# Fitting a nanobody to a YcgL domain

This site presents greasy side chains right beside charged and polar ones, spread over helices, strands and loops. A binder has to cover the nonpolar surface without burying a polar group that has no partner. The target is a YcgL domain-containing protein from Gammaproteobacteria, and the binder is a nanobody.

Target sequence: MNCYVYKGAKKDDYYLFLPDEFEESAPPAALPEVILQLLGELSLVVEVELTADRKLPQADVSQVIGDIQSQGFYLQMPKKDMRAEEAQYFN

Starting nanobody: EVQLQASGGGFVQPGGSLRLSCAASGANFFLYVVGWFRQAPGKEREFVSAIFRFSPSQHYYADSVKGRFTISRDNSKNTVYLQMNSLRAEDTATYYCAWKDLLLDGPGSVYWGQGTQVTVSS

Computed backbone of the complex, before any changes:
């Protein structure tokens, strides 16, 4: 599967994986607008072929492929946003 | 006002199963991560599992629960579930859910539910 990896202007360490090149004038219908609101302006980082044998530095290829096939994109998030490490602010 | 209700705790023998639920009310979260955490007496709160709104296969688990616990969601009910199988005595704790709004930064971005007690004992 061919894949285009984007970085957003508003967030460090988030990466958006798309099956096709992103066109700002015609965003993919499967991509929720709130994801673009989160990331801001997208910049292409790399084009990569995903295969079952491919190793990614911070993602499981099978999850990336599965999410792209089921919903049209994969959003890689930093672990701090997955673990609620900001919980120290709660009372 | 946002309120989170965690439920489904109880007493169970080792090897048993429980399903926890975390239902949100009072706000509509557009982009979120939901996490499960637990705290046993005399221990610090620890991460258990997390799920992202738009990535059903992007599930995170602490090593101590991988293969035994499964996180899932039902967006139509604003509810996240934690299926706990093959329970062990060391899983005994108060379990908490938290919802993180990814569009916000800082202290107001995370909401915590009341805990639900899980006790695994023969």
């Amino acid at each position: 599967m061919n894949c285009y990896v984007y970085k957003g202007a508003k967030k460090d360490d988030y990466y958006l994986f798309l099956p096709d090149e992103f066109e700002e004038s015609a965003p993919p219908a499967a991509l929720p607008e709130v994801i673009l609101q989160l990331l801001g302006e997208l910049s292409l980082v790399v084009e990569v072929e995903l295969t079952a044998d491919r190793k990614l530095p911070q993602a499981d290829v099978s999850q990336v492929i599965g999410d792209i096939q089921s919903q049209g994109f994969y959003l890689q998030m930093p672990k701090k946003d997955m673990r609620a490490e900001e919980a120290q602010y709660f009372n | 006002e946002v309120q989170l209700q965690a439920s489904g705790g109880g007493f169970v023998q080792p090897g048993g199963s429980l399903r926890l639920s975390c239902a949100a009310s009072g706000a509509n979260f557009f982009l979120y991560v939901v996490g499960w955490f637990r705290q046993a007496p005399g221990k610090e709160r620890e991460f258990v599992s997390a799920i992202f709104r738009f990535s059903p296969s992007q599930h995170y688990y602490a090593d101590s629960v991988k293969g035994r616990f499964t996180i899932s969601r039902d967006n139509s009910k604003n509810t996240v579930y934690l299926q706990m199988n093959s329970l062990r005595a060391e899983d005994t704790a108060t379990y908490y859910c938290a919802w993180k709004d990814l569009l916000l930064d800082g202290p107001g971005s995370v909401y915590w539910g009341q805990g639900t007690q899980v006790t695994v004992s023969s």

Residues are numbered sequentially along each chain, not by an antibody scheme. Every structure and outcome here is computed, and none has been checked by experiment. Each mutant is made from the current lead, the best design so far, and compared with it. All changes are in the binder.

## The CDR2 and CDR3 loops

Q: How does S57→T in CDR2 affect binding?

A: It leaves predicted binding about as is. Threonine keeps serine's hydroxyl and its hydrogen bonds to target Q63 and D67. It adds packing against both and a backbone hydrogen bond to D67, without clear benefit. The starting design remains the lead.

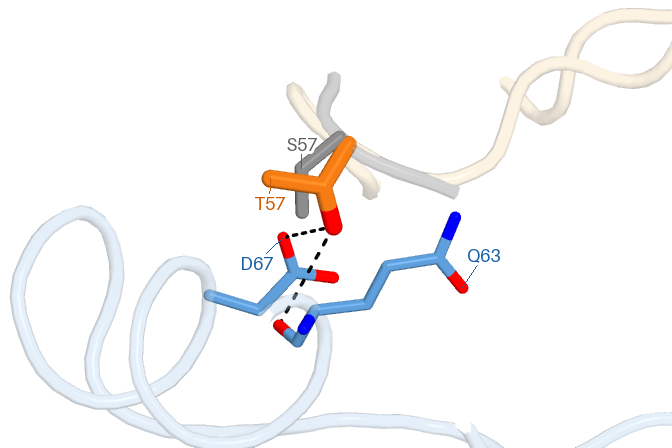
S57→T beside target Q63 and D67, with the old side chain gray, the new one orange and target residues blue. The close-ups each come from a single predicted structure, whose polar contacts are dashed; the text goes by what most predictions agree on, which may be fewer bonds.

Q: Consider F54→N with S55→R in CDR2. Does the pair raise, lower or preserve binding?

A: It lowers predicted binding. In the lead, F54 lies against target P32, V34 and F73, and S55 hydrogen-bonds to target D67. The mutant cannot be placed with confidence, so its contacts are unknown. Lost nonpolar surface or arginine's bulk could be responsible.

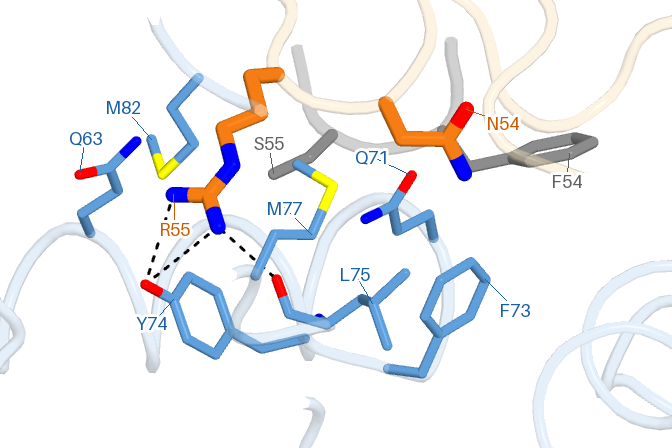
F54→N and S55→R, with target residues including Q71, F73, L75 and M77.

Q: Which binds more tightly, the CDR3 mutant L103→F or the current lead?

A: The mutant, by prediction. Both side chains rest on target V34, Q37 and L38, and the broader ring probably covers this mostly nonpolar helix face better. Elsewhere, binder F37 gains contact with target A87 and Q88, while binder D105 loses its salt bridge to target K11. F103 is carried forward.

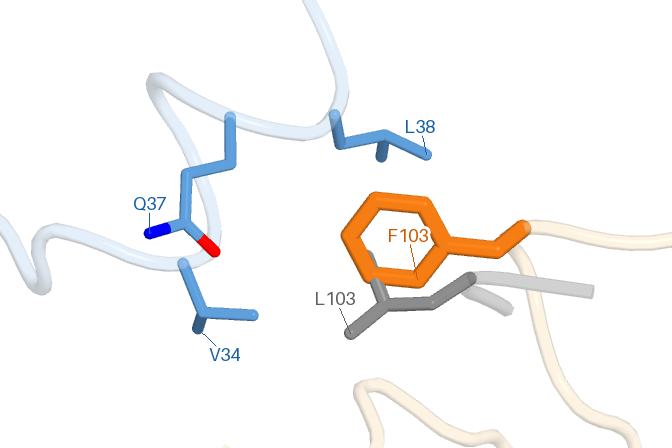
L103→F against target V34, Q37 and L38.

Q: Stronger or weaker: which word fits F52→A and S57→T in CDR2, combined with F103→S?

A: Much weaker, as modelled, and with no reliable pose. The changes remove one ring from target L75 and M77 and another from target V34, Q37 and L38. Since S57→T alone was neutral, the missing rings are the likelier cause.

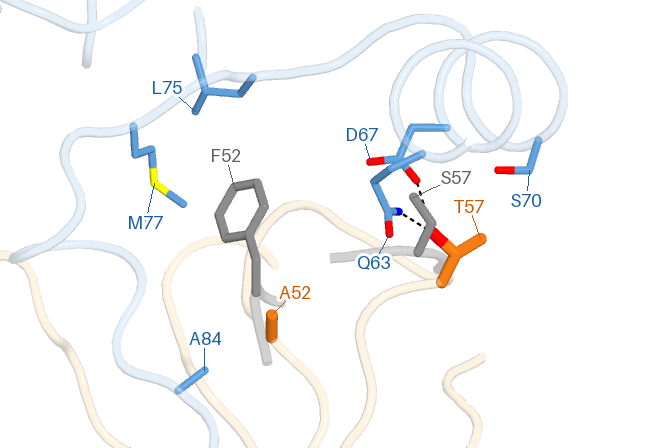
S57→T and F52→A, with target residues including Q63, D67, L75 and M77.

Q: What do L102→W and G106→R in CDR3 do to binding?

A: They sharply erode predicted binding. In the lead, L102 sits against target M77 and D81, and the backbones of L102 and G106 hydrogen-bond to target K11 and E86, respectively. No trustworthy pose emerges for the mutant. Both replacements are larger, so crowding is plausible.

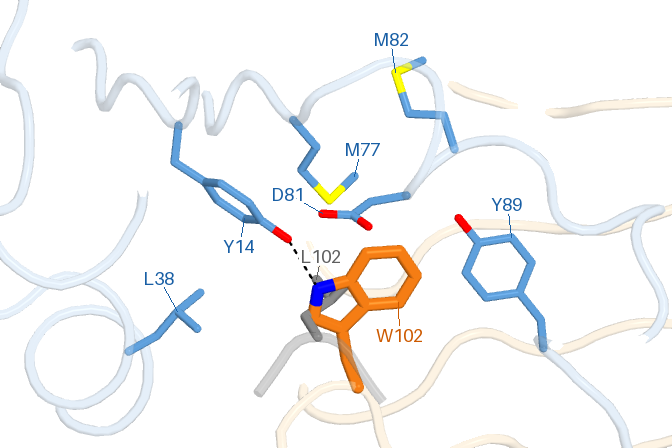
L102→W among target residues including Y14, L38, M77 and D81.

Q: Take F54→V with S57→T. Does binding rise, fall or hold?

A: It is predicted to rise. T57 keeps the hydrogen bonds to target Q63 and D67 and extends its packing to G66 and D67. V54 gives up the ring's contact with target P32 and V34 and only grazes Q71. The earlier neutral result for threonine hints that valine matters, but the contacts do not show why. Both changes enter the lead.

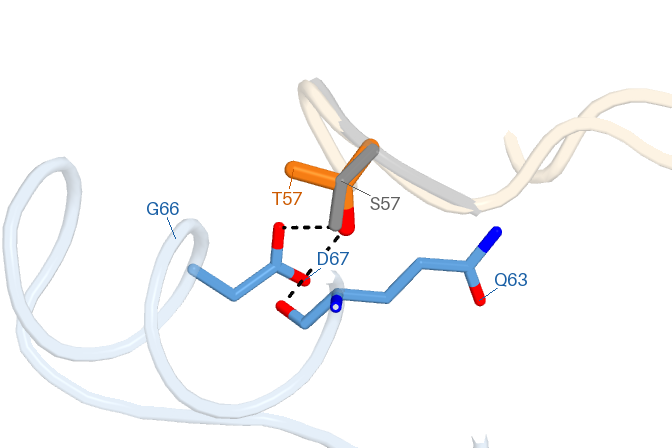
S57→T beside target Q63, G66 and D67.

## Around the edges of the contact surface

Q: Which holds the target more tightly, the current lead or a mutant with F52→L and P56→Y in CDR2 and V110→T in CDR3?

A: The lead is expected to. L52 still reaches target M77 but loses L75. Y56 trades proline's packing on target D67 for contact with S70 and a backbone hydrogen bond to D67. T110 only brushes target E86, where valine rested on both E86 and A87. Thinner packing at binder positions 52 and 110 may outweigh the new bond.

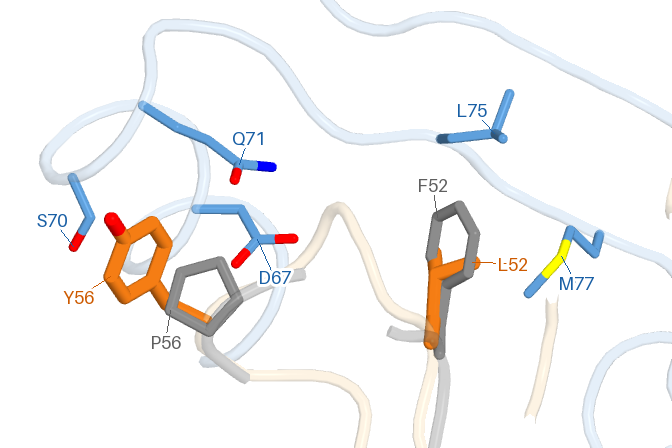
P56→Y and F52→L near target D67, S70, Q71, L75 and M77.

Q: Is binding stronger or weaker with G35→D in CDR1 and S109→T in CDR3?

A: Far weaker in the prediction. Binder G35 hardly meets target A84, whereas aspartate presses against R83 and A84 and hydrogen-bonds to the backbone of A84 and E85. It also brings a negative charge close to target E85, a likely cost. T109 loses serine's faint contact with target E86 and may share the blame.

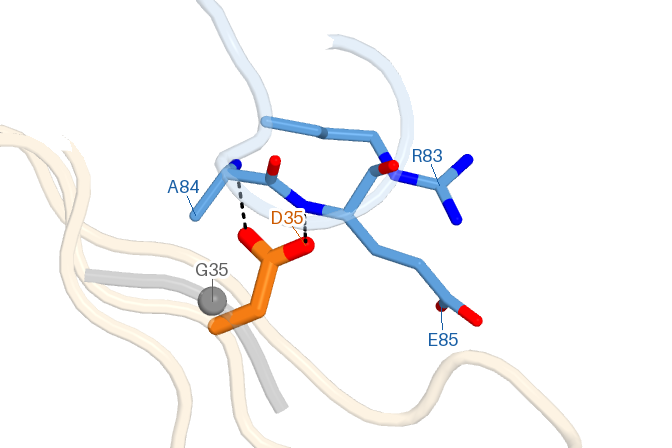
G35→D beside target R83, A84 and E85.

Q: Briefly, how does R53→L in CDR2 alter binding?

A: It greatly erodes computed binding. Neither side chain makes lasting contact with the target, yet the pose shifts. Binder F37 and A98 gain target F90, while binder Q58 loses a hydrogen bond to target Y74 and binder T57 leaves target G66. The effect seems indirect, perhaps through loop shape.

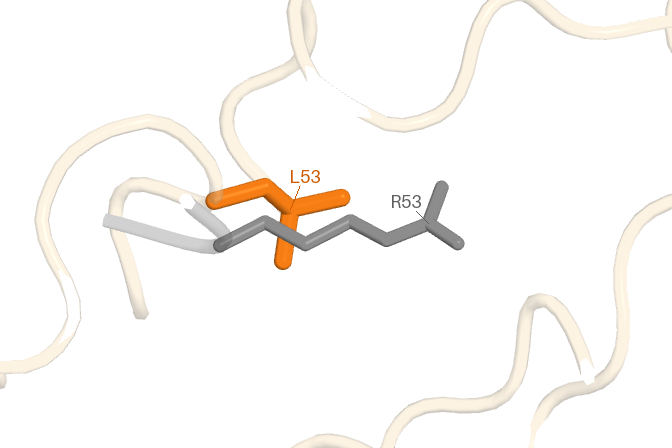
R53→L, with no target residue close enough to be drawn.

Q: Consider S109→G alone. Does it raise, lower or preserve binding?

A: It lowers predicted binding by a wide margin. Serine only skims target E86, and glycine makes no steady contact, which hardly explains so large a drop. Elsewhere, binder F37 again gains target F90, and the bond from binder Q58 to target Y74 again disappears. Glycine may let CDR3 settle differently.

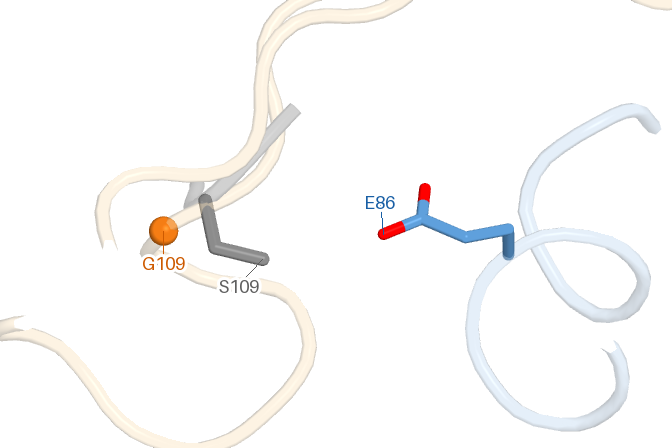
S109→G near target E86.

Q: Compare the current lead with a mutant carrying F30→I in CDR1 and G106→A. Which binds more tightly?

A: The lead does, as modelled. F30 covers target P32 and V34, but isoleucine reaches only V34. A106 loses glycine's backbone hydrogen bond to target E86. Either loss could account for the result, which a new contact between binder P107 and target Y89 does not offset.

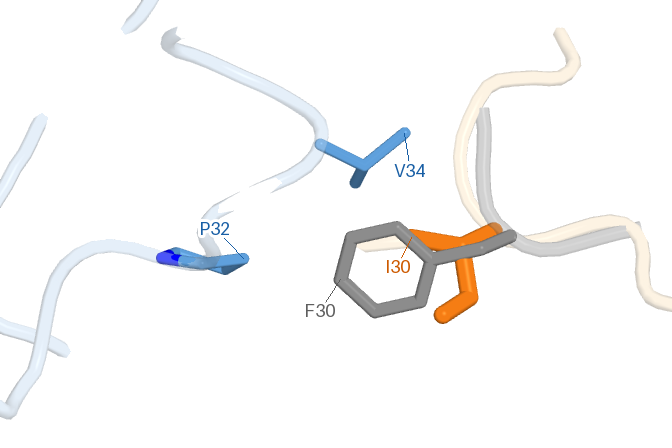
F30→I beside target P32 and V34.

Q: Which word fits R53→L, V54→F and S109→G together, stronger or weaker?

A: Stronger, by prediction. The pose shifts, and the restored F54 now lies on target L75 and M77, away from its earlier site, with a backbone hydrogen bond to Q71. Binder F52 leaves target L75, binder F30 gains target I35, and binder V33 and F37 gain target F90.

L53 and G109 still make no steady target contact, and each was very unfavorable alone. The changes therefore seem to depend on one another, although V54→F is not tested by itself on this lead. All three are carried forward.

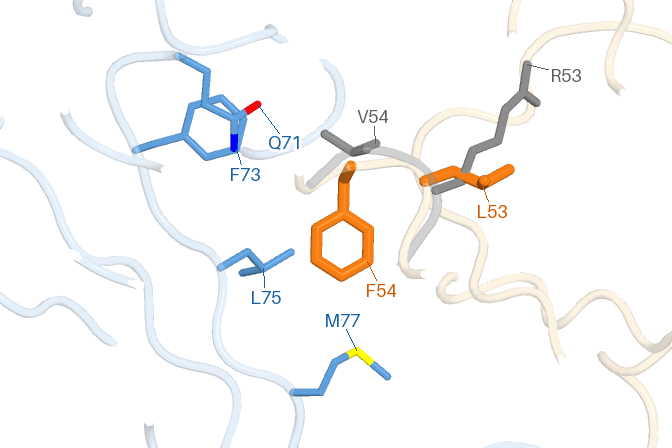
V54→F and R53→L, with target Q71, F73, L75 and M77.

## Nonpolar patches and their polar neighbors

Q: How is binding affected by V33→I in CDR1, S55→N in CDR2 and K100→Y in CDR3?

A: Predicted binding erodes badly, and the pose becomes uncertain. In the lead, V33 touches target M77 and F90, K100 also rests on F90, and S55 hydrogen-bonds to target D67. Each replacement is bulkier and might overfill its place, but none can be singled out.

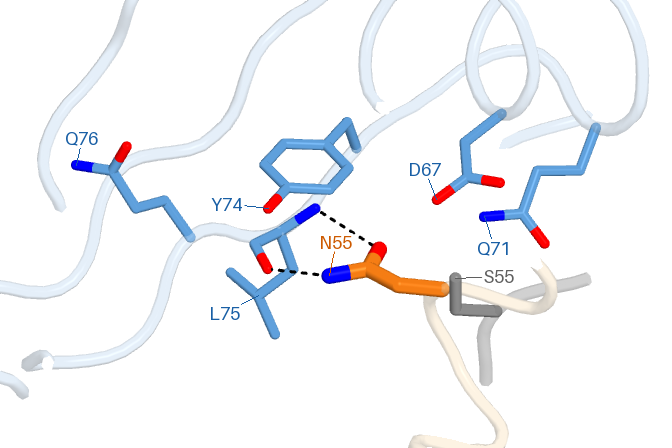
S55→N with target residues including D67, Q71 and Y74.

Q: Does D105→S in CDR3 raise, lower or preserve binding?

A: It lowers predicted binding. Aspartate forms a salt bridge with target K11, which the short, neutral serine scarcely reaches. Binder F47 also loses target A87. The charge pair appears useful in this pose, even though an earlier lead improved while losing it.

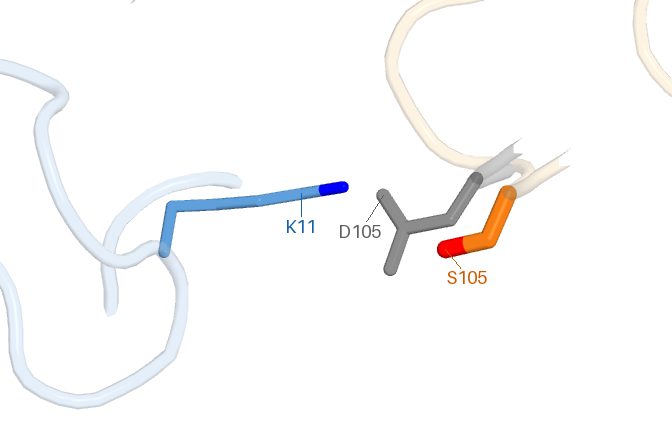
D105→S beside target K11.

Q: Which binds more tightly, the current lead or a mutant with T57→S, plus F103→G and P107→S in CDR3?

A: The lead, by a large computed margin. S57 keeps its hydrogen bonds but packs less. G103 abandons target V34, Q37 and L38, and S107 loses proline's contact with target N91. The pose shifts, taking binder L31 off target I35 and L38. Uncovering that helix face is a likely cause, though it is not isolated.

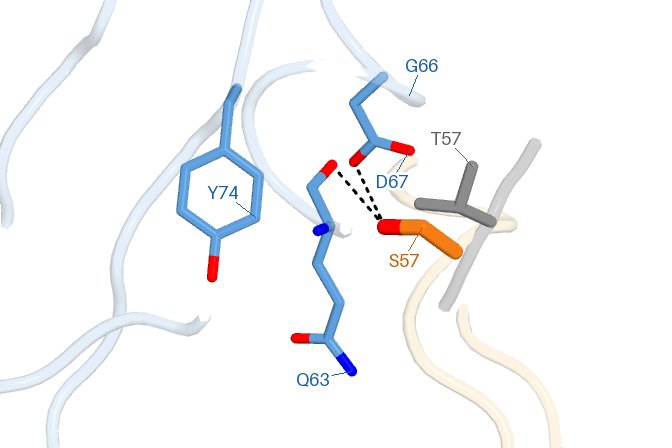
T57→S near target Q63, G66, D67 and Y74.

Q: With F30→L and F52→A, is binding stronger or weaker?

A: Much weaker, the prediction says. F30 spans target P32, V34 and I35, while leucine keeps only P32. F52 lies against target M77 and Y89, while alanine makes only glancing contact with M77 and M82. Both smaller side chains probably leave nonpolar surface poorly covered.

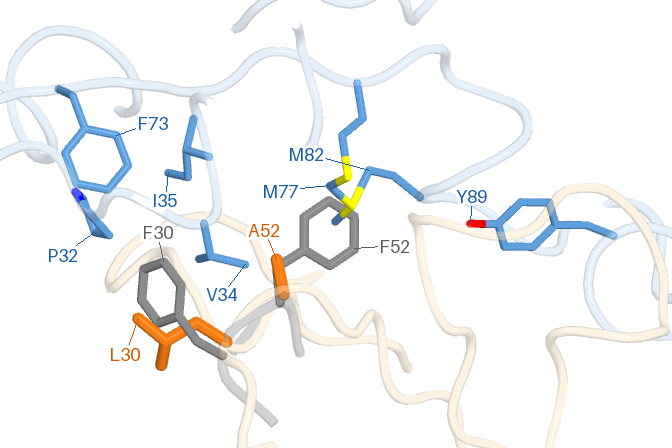
F30→L and F52→A, with target residues including P32, V34, I35, M77 and Y89.

Q: What do V33→Y and L102→Y do to binding?

A: They severely erode predicted binding, leaving no dependable pose. In the lead, V33 fits against target M77 and F90, and L102 against target Y14, L38 and M77. Tyrosine may be too large for one or both spaces, as the earlier enlargements at these positions also suggest.

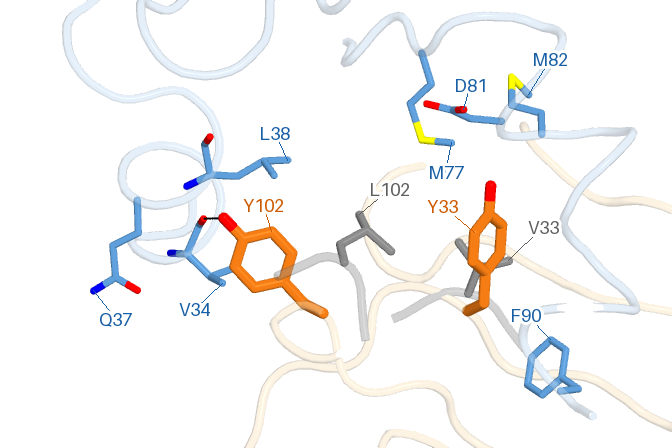
L102→Y and V33→Y, with target residues including L38, M77 and F90.

## What this target wants

The best design overall is the lead produced by R53→L, V54→F and S109→G. It differs from the start by R53→L, S57→T, L103→F and S109→G, with phenylalanine back at position 54. Its predicted binding is far better than the starting design's, and its modelled interface is confident.

Final nanobody: EVQLQASGGGFVQPGGSLRLSCAASGANFFLYVVGWFRQAPGKEREFVSAIFLFSPTQHYYADSVKGRFTISRDNSKNTVYLQMNSLRAEDTATYYCAWKDLFLDGPGGVYWGQGTQVTVSS

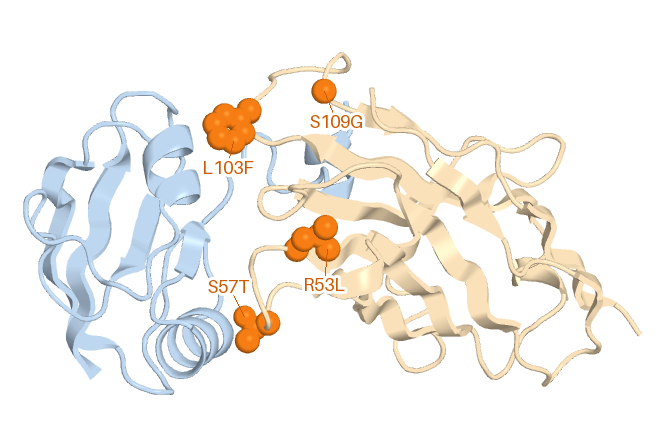
The whole final complex, with the target pale blue, the binder pale orange and the side chains that differ from the start as orange spheres.

The predictions favor broad nonpolar cover on two parts of the target. Binder F30, L31 and F103 cover the region from target P32 to L38, with the ring at 103 preferred over leucine. Binder V33, F52, F54 and L102 gather around target M77, while V33, F37 and their neighbors meet target F90. Aromatics appear to suit binder positions 30 and 52, and compact aliphatic side chains suit 33 and 102, although that evidence comes from combined changes.

At the polar sites, the models favor small hydroxyl side chains at binder 55 and 57, facing target D67 and Q63, and an acid at binder 105 for target K11. Binder Q58 adds hydrogen bonds to target Y74 and the L75 backbone.

They disfavor mutants that strip away the aromatic rings at 30, 52 or 103, add bulk at 33, 102 or 106, or place an acid at binder 35 near target E85. Binder positions 53, 54 and 109 are best judged as a set, since L53 and G109 are favored only in the mutant that joins them with F54.